A nanobody against a Bacteroidota plasmid stabilization system protein

The nanobody in this study covered a surface where helices met a short strand on a plasmid stabilization system protein from Bacteroidota. The strand offered backbone groups for hydrogen bonding, and the helices carried a mixture of nonpolar and charged side chains. All structures and binding effects described here, however plausible, were computed and not measured.

The target sequence was: MEIILVWSQLAERQLRSIYDYYYVKASPSVAKKLTNRIVRKVSILEENPLIGQKEELLVDYTEDYRYLVEGNYKIVYWIQKQTITIAAIFDCRQNPVEMKNIT

The starting binder, and first incumbent, was: DVQLVESGGGLVQAGGSLRLSCAASGFLFFFYNSYWGRQAPGKGREWVSGIRWNGRSTYYASSVKGRFTISRDNAKNTLYLQMNNLKPEDTALYYCATAKIMTTSLRAPPAYWGQGTQVTVSS

Co-folded model of the target and the binder:
């Protein structure tokens, strides 16, 4: 039985925003390299779904939220059965309260 | 805006080969699964082949397996279909397609389609 990984619309928009920001701020090469690193980090979850740390700010929700860190980015995800949902990508320097808007 | 433009179709004799290309623009092509579909005259569209965004997984319809090869070049935003040992039943309008969401599942239906390129295989 295979694990299916899906990105939420929010996570896709956040990834695109990161790409667009660094495309202008630095270069297309930097934007591509950074976003590829994020996506490759996420891809580890296909083999190791529970590798991320529990997200204590979301412990009160039904889903078991976890996160990975890649550079300055926190990648929040949750697992239900055979599906991993990438819920959001936050800058680690952002206010933690904003993460509760995921649900 | 999402654009998918197919090319490389034409007339070929049975047993011959063609290579289809699809140029993608207006989105981050390299993060989405991509597909080839086809529609023969008087029939509905059918899936021919699919490829995961990172190229690690592929799918082929049983009718083309072993003869067709899907590939992608993410640096050029281009999808390919190499078609070998073509048969008259491969005659169809071939469509490039892309997934609407980022996912590892090739079973998700695509949301965006190109206009197609005609492939005609003579006996």
């Amino acid at each position: 039985m295979e694990i299916i990984l899906v990105w939420s619309q929010l996570a896709e928009r956040q990834l695109r925003s990161i790409y667009d920001y660094y495309y202008v701020k630095a270069s297309p090469s930097v934007a591509k390299k950074l976003t590829n690193r994020i996506v490759r980090k996420v891809s580890i979850l296909e083999e190791n779904p529970l590798i991320g740390q529990k997200e204590e700010l979301l412990v009160d929700y039904t889903e078991d939220y976890r996160y990975l860190v890649e550079g300055n980015y926190k990648i929040v995800y949750w697992i239900q059965k055979q599906t991993i949902t990438i819920a959001a990508i936050f800058d680690c320097r952002q206010n933690p309260v904003e993460m509760k808007n995921i649900t | 805006d999402v654009q998918l433009v197919e090319s490389g179709g034409g007339l070929v004799q049975a047993g011959g080969s063609l290579r289809l290309s699809c140029a993608a623009s207006g989105f981050l092509f390299f993060f989405y699964n991509s597909y080839w579909g086809r529609q023969a005259p008087g029939k509905g569209r059918e899936w021919v082949s699919g490829i995961r965004w990172n190229g690690r997984s592929t799918y082929y319809a049983s009718s083309v397996k072993g003869r067709f090869t899907i590939s992608r070049d993410n640096a050029k935003n281009t999808l390919y279909l190499q078609m070998n040992n073509l048969k008259p039943e491969d005659t169809a309008l071939y469509y490039c397609a892309t997934a609407k969401i980022m996912t590892t599942s090739l079973r998700a239906p695509p949301a965006y389609w190109g206009q197609g390129t005609q492939v005609t295989v003579s006996s």

Each design was made from the incumbent, the best binder up to that point, and compared with it. In the starting model, the binder's third recognition loop, CDR3, ran along the target strand from Ile4 to Trp7, while CDR1 and CDR2 lay against the helices.

The first swap was T104M: predicted binding deteriorated sharply versus the incumbent. The binder's Thr104, in CDR3, had paired its backbone with that of target Leu5, hydrogen-bonded to the same backbone through its hydroxyl, and rested against target Leu5 and Glu46. Methionine is longer and has no hydroxyl. Either difference could have mattered, but the variant could not be placed reliably on the target.

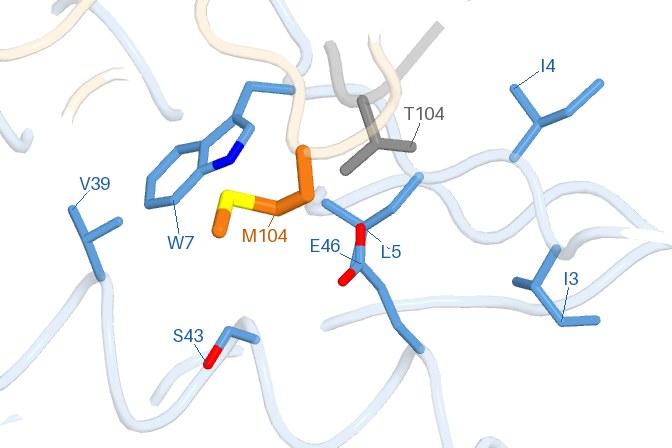
The T104M swap is shown with the old side chain in gray, the new one in orange and target residues, including Leu5 and Glu46, in blue. Each close-up shows one of several predicted models, with close polar atoms joined by dashes; the text follows the consensus of the predictions, so the two can differ.

The next change was F30Y/T104W, and the expected effect was a much looser hold. The binder's Phe30, in CDR1, had leaned on target Tyr19 and now gained a hydroxyl, while position 104 traded its hydroxyl for a bulky indole. No dependable complex emerged, and the effects of the swaps could not be separated.

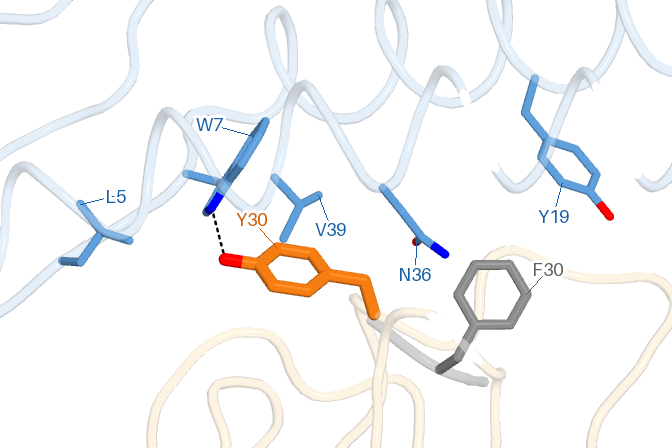
The F30Y swap is shown with target residues including Tyr19 and Asn36.

With I101E, the modelled hold of the binder on the target loosened greatly. Ile101 of CDR3 had only grazed target Val6 and Glu12. The variant's position was uncertain, but a carboxylate brought near that target glutamate would plausibly have been repelled.

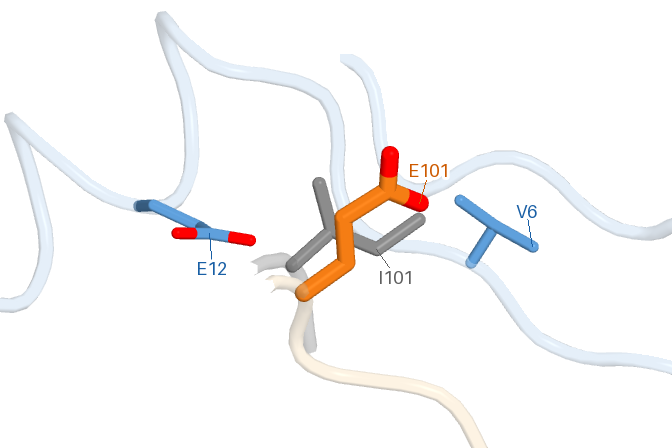
The I101E swap is shown with target Val6 and Glu12.

For K100F/T104I, predicted binding fell far below the incumbent's. The binder's Lys100, in CDR3, had made no lasting contact. Isoleucine at 104 kept threonine's branching but could not supply its side-chain hydrogen bond to target Leu5. That loss was a likely cause, although the paired swaps and an ill-defined complex left the matter open.

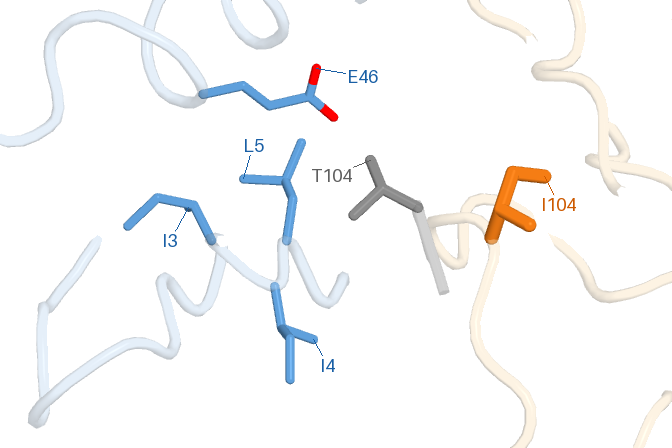
The T104I swap is shown with target Ile3, Ile4, Leu5 and Glu46.

The change N54D gave a much tighter computed hold. Neither the old asparagine nor the new aspartate, in CDR2, touched the target consistently, so direct contacts did not explain the gain. Target Arg40 lay in the vicinity, and longer-range attraction to the new negative charge was one possibility. This design became the incumbent, and Asp54 was carried forward.

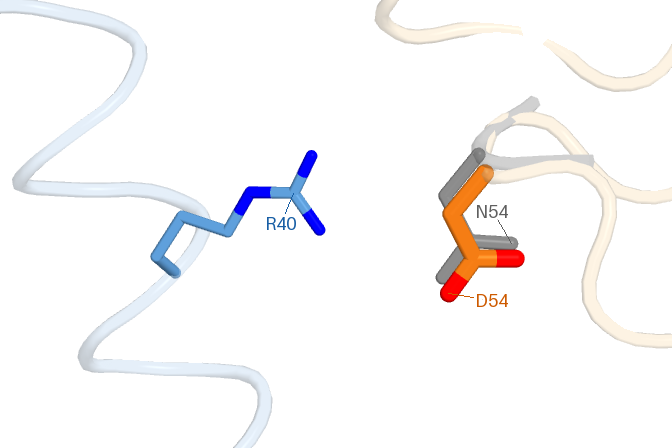
The N54D swap is shown with target Arg40.

With M102I, the predicted hold loosened. Met102 of CDR3 had hydrogen-bonded through its backbone to target Trp7 and Glu12, and had nestled against both of them and target Leu15. Isoleucine preserved all of this except the contact with Leu15, suggesting that the shorter, branched side chain could not reach as far.

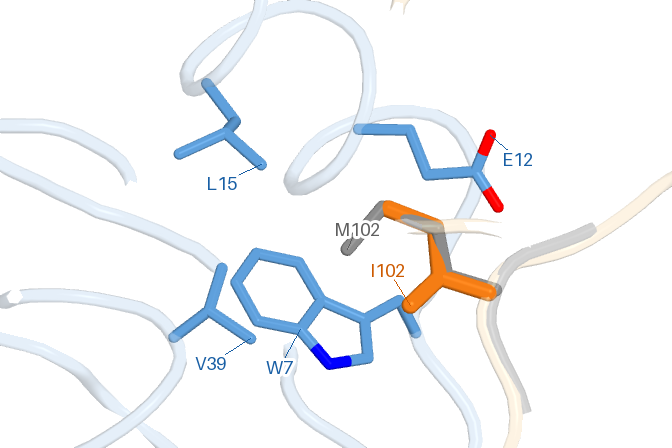
The M102I swap is shown with target Trp7, Glu12, Leu15 and Val39.

Next came T104V: modelled binding deteriorated steeply, and no credible bound arrangement was found. Valine has almost the shape of threonine, with a methyl in place of the hydroxyl. Extra bulk was therefore a poor explanation, and the result pointed to the hydroxyl's bond with the backbone of target Leu5.

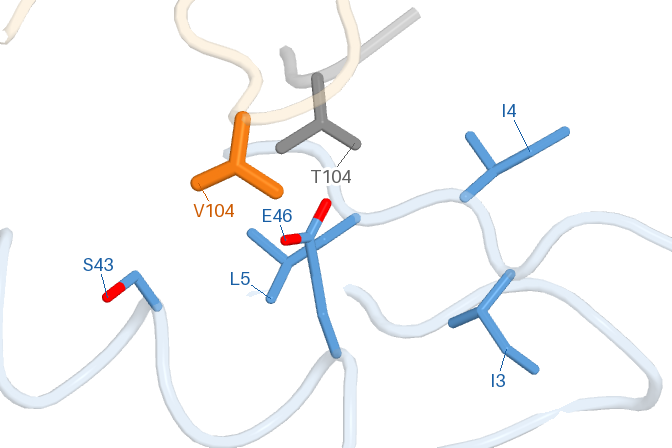
The T104V swap is shown with target residues including Leu5, Ser43 and Glu46.

The change T104M recurred, now alongside Asp54, and the expected hold was far looser. This time the complex could be examined. The binder's Met104 kept the backbone pairing with target Leu5 and touched target Leu5, Ser43 and Glu46, but the side-chain hydrogen bond was gone. The binder's Arg56 also came close to the like charge of target Arg40. The added packing apparently did not make up for these costs.

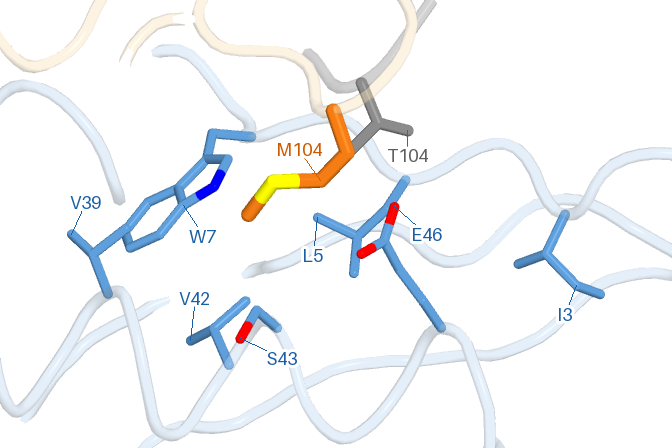
The T104M swap is shown with target residues including Leu5, Val42, Ser43 and Glu46.

With Y32E, the computed hold loosened markedly. Tyr32 of CDR1 had hydrogen-bonded to target Glu12, whereas glutamate found no stable partner, probably because the carboxylates repelled each other. Contacts shifted along the loop as well: the binder's Leu28 left target Arg16 and Tyr19, and its Phe27 settled against those residues and target Leu15.

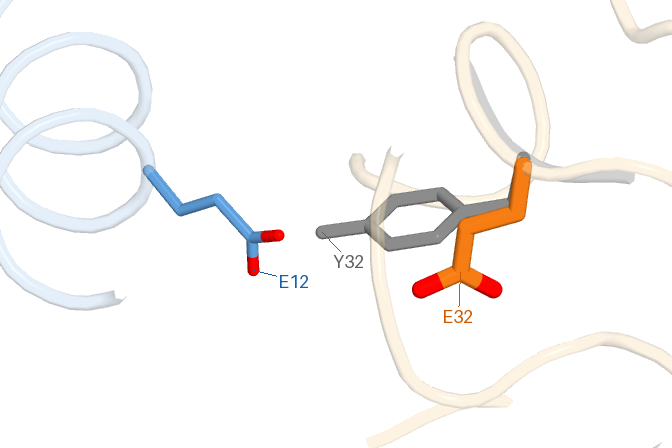
The Y32E swap is shown with target Glu12.

For Y32K/R52V, predicted binding deteriorated versus the incumbent. The binder's Lys32 formed a salt bridge with target Glu12 in place of the tyrosine's hydrogen bond, but valine abolished the bridge from Arg52 of CDR2 to target Glu46. Binder Met102 lost its backbone bond to target Glu12, and binder Thr104 its packing against target Glu46. In CDR1, Phe27 replaced Leu28 on target Tyr19, while Leu28 met target Glu12. The losses seemed to outweigh the new ion pair, though neither swap was isolated.

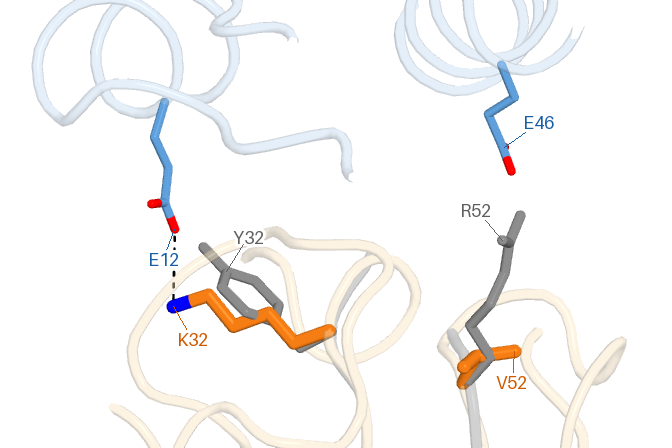
The Y32K/R52V swaps are shown with target Glu12 and Glu46.

The change T104P left the expected hold much looser, with no well-defined complex. Proline lacks both a hydroxyl and a backbone amide hydrogen, so it was presumably ill suited to reproducing threonine's hydrogen bonds with target Leu5.

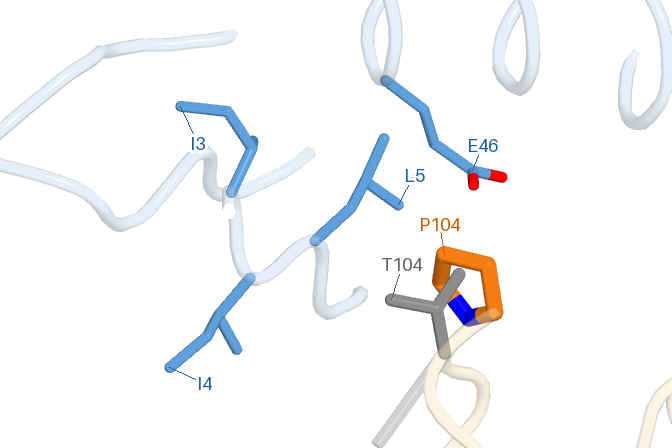
The T104P swap is shown with target Ile3, Ile4, Leu5 and Glu46.

With R52Y/R56K, the modelled hold loosened severely. In the incumbent's CDR2, Arg52 formed a salt bridge with target Glu46, and Arg56 with target Glu46 and Glu47. Tyrosine removed a positive charge, while lysine kept the charge but lacked arginine's broad guanidinium group. Poorer pairing with this acidic patch was a reasonable inference, although the new contacts could not be determined.

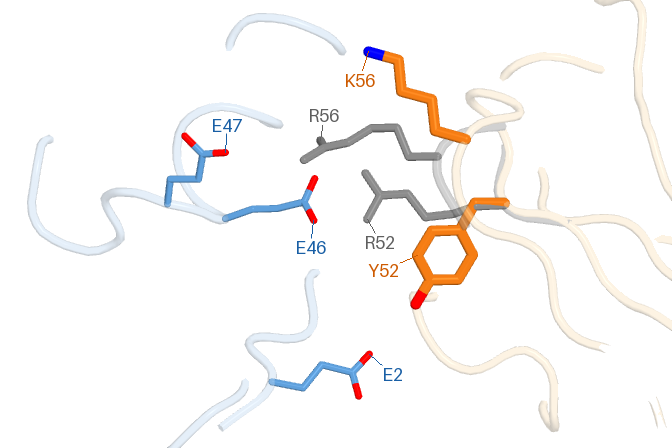
The R52Y/R56K swaps are laid onto the incumbent's pose, with target Glu2, Glu46 and Glu47.

Then came R56H/T104W: computed binding dropped far below the incumbent's, and the binder had no trustworthy placement. Histidine, shorter and mostly neutral, was unlikely to maintain the bridges to target Glu46 and Glu47, and tryptophan again removed the hydroxyl facing target Leu5. Either swap might have been enough.

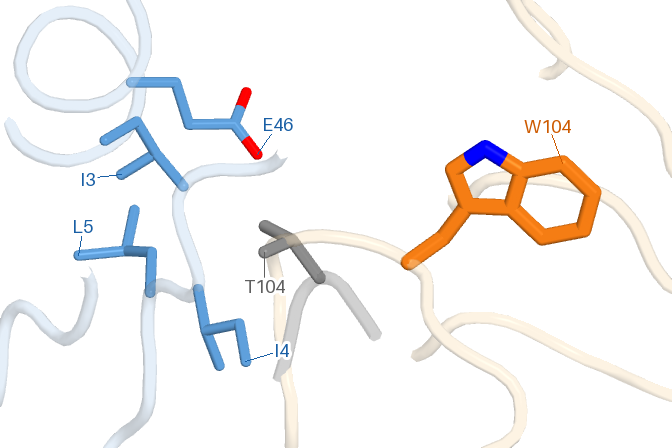
The T104W swap is shown with target Ile3, Ile4, Leu5 and Glu46.

The change was M102F, and the predicted effect was a far looser hold. No reliable structure showed where the ring went. Taken with the isoleucine result, this suggested that the space among target Trp7, Glu12 and Leu15 suited methionine's slender, flexible chain better than a branched or aromatic one.

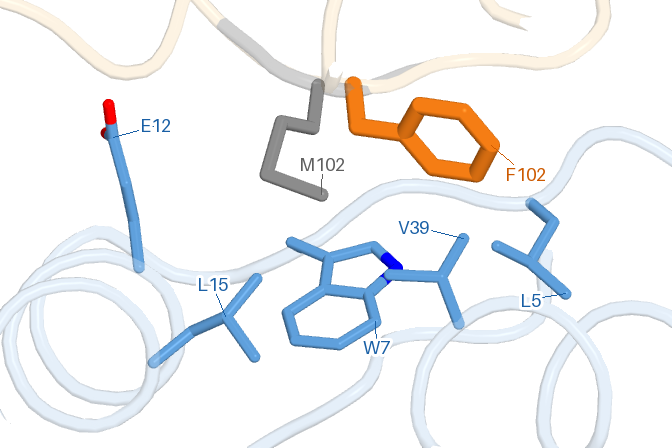
The M102F swap is shown with target residues including Trp7, Glu12 and Leu15.

With R52T, the expected hold loosened drastically, and the binding geometry became uncertain. Short, neutral threonine could not replace the salt bridge to target Glu46. Because this swap stood alone, it indicated that the binder's Arg52 mattered in itself.

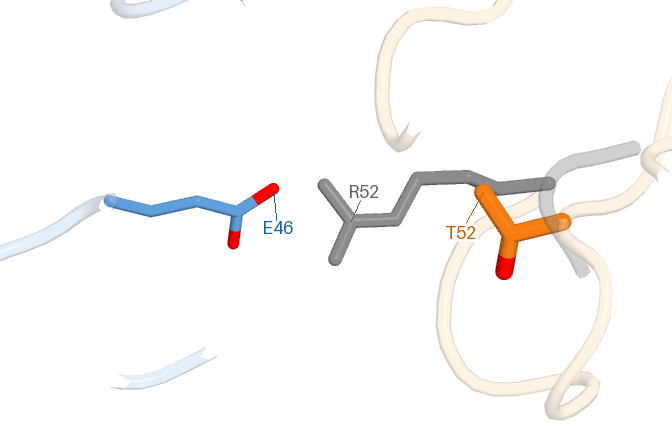
The R52T swap is shown with target Glu46.

For F30M/T104S, predicted binding improved over the incumbent. The binder's Phe30 had by then been resting on target Asn36, and methionine lay against target Lys32 instead. The binder's Ser104 kept the backbone pairing and the hydroxyl bond with target Leu5, along with the packing against target Leu5 and Glu46. Threonine's methyl thus appeared dispensable, although neither swap alone could be credited with the gain. Both were carried forward in the new incumbent.

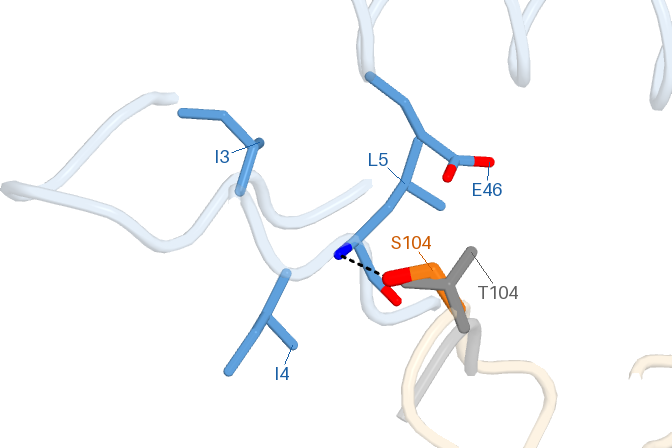
The T104S swap is shown with target Ile3, Ile4, Leu5 and Glu46.

The change L28I/R56N made the computed hold much looser. In CDR1, isoleucine touched target Arg16 and Tyr19 as leucine had. In CDR2, asparagine gave up the salt bridge to target Glu46 and found no lasting substitute. The binder's Phe31 also lost contact with target Asn36. The missing charge was the likelier cause, though the pairing prevented a firm assignment.

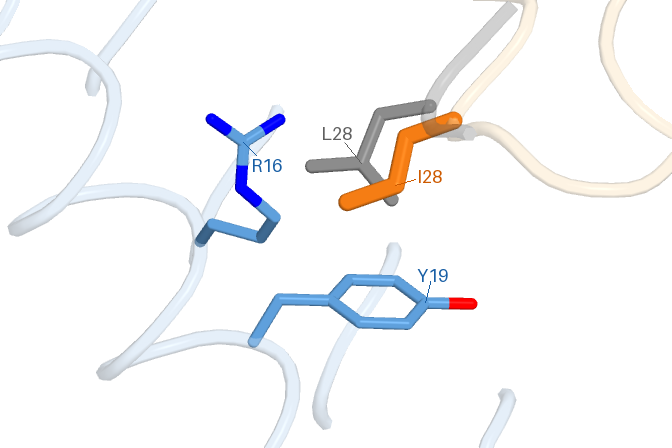
The L28I swap is shown with target Arg16 and Tyr19.

With Y32R, the modelled hold was essentially unchanged. A salt bridge to target Glu12 replaced the tyrosine's hydrogen bond and packing there. The backbone of binder Gly26 also bonded to target Arg16, and binder Leu28 reached target Leu15. The exchange was apparently an even one, perhaps because charged groups must shed water to pair, and the incumbent kept its tyrosine.

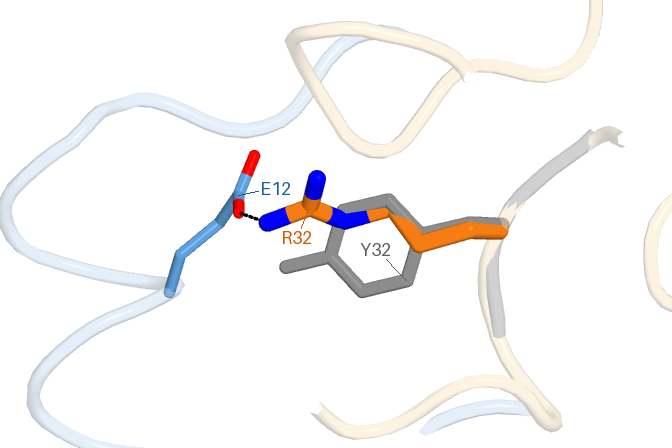
The Y32R swap is shown with target Glu12.

For F31E, predicted binding deteriorated heavily, and no convincing complex remained. Phe31 of CDR1 had sat against target Leu15, Thr35, Asn36 and Val39. Glutamate probably sacrificed that packing while bringing a charge onto a largely nonpolar patch.

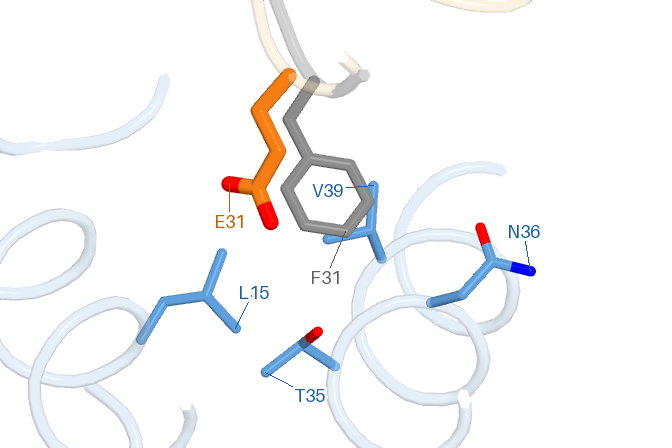
The F31E swap is laid onto the incumbent's pose, with target Leu15, Thr35, Asn36 and Val39.

The best design overall carried F30M/N54D/T104S. Its interface was modelled with confidence, and it was predicted to bind far better than the starting nanobody.

Its sequence was: DVQLVESGGGLVQAGGSLRLSCAASGFLFMFYNSYWGRQAPGKGREWVSGIRWDGRSTYYASSVKGRFTISRDNAKNTLYLQMNNLKPEDTALYYCATAKIMTSSLRAPPAYWGQGTQVTVSS

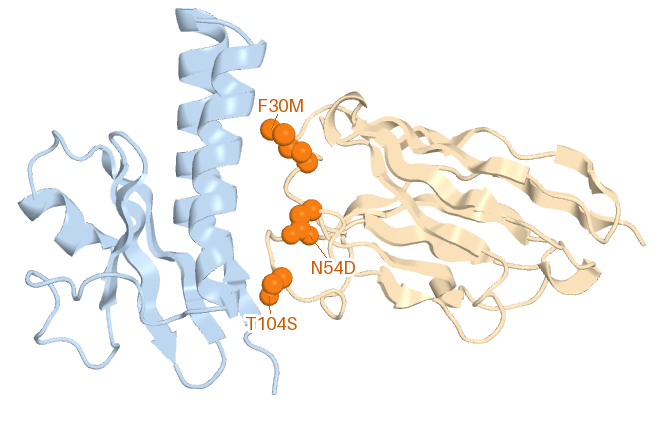
The whole final complex is shown with the target in pale blue, the binder in pale orange and the side chains changed by F30M/N54D/T104S as orange spheres.

The predictions favored a binder whose CDR3 paired with the target backbone at Leu5 and Trp7, with a small hydroxyl-bearing residue, serine or threonine, at 104 and a flexible methionine at 102. In CDR1 they favored Phe31 on the nonpolar face of the helices, and tyrosine or arginine at 32 as a partner for target Glu12. Methionine at binder position 30 was supported only in company with Ser104. In CDR2 they favored arginines at 52 and 56 facing target Glu46, and aspartate over asparagine at 54, despite its lack of steady contact. They disfavored glutamate at binder positions 31, 32 and 101, isoleucine or phenylalanine at 102, designs that gave up either CDR2 arginine, and every side chain tried at 104 that lacked a hydroxyl.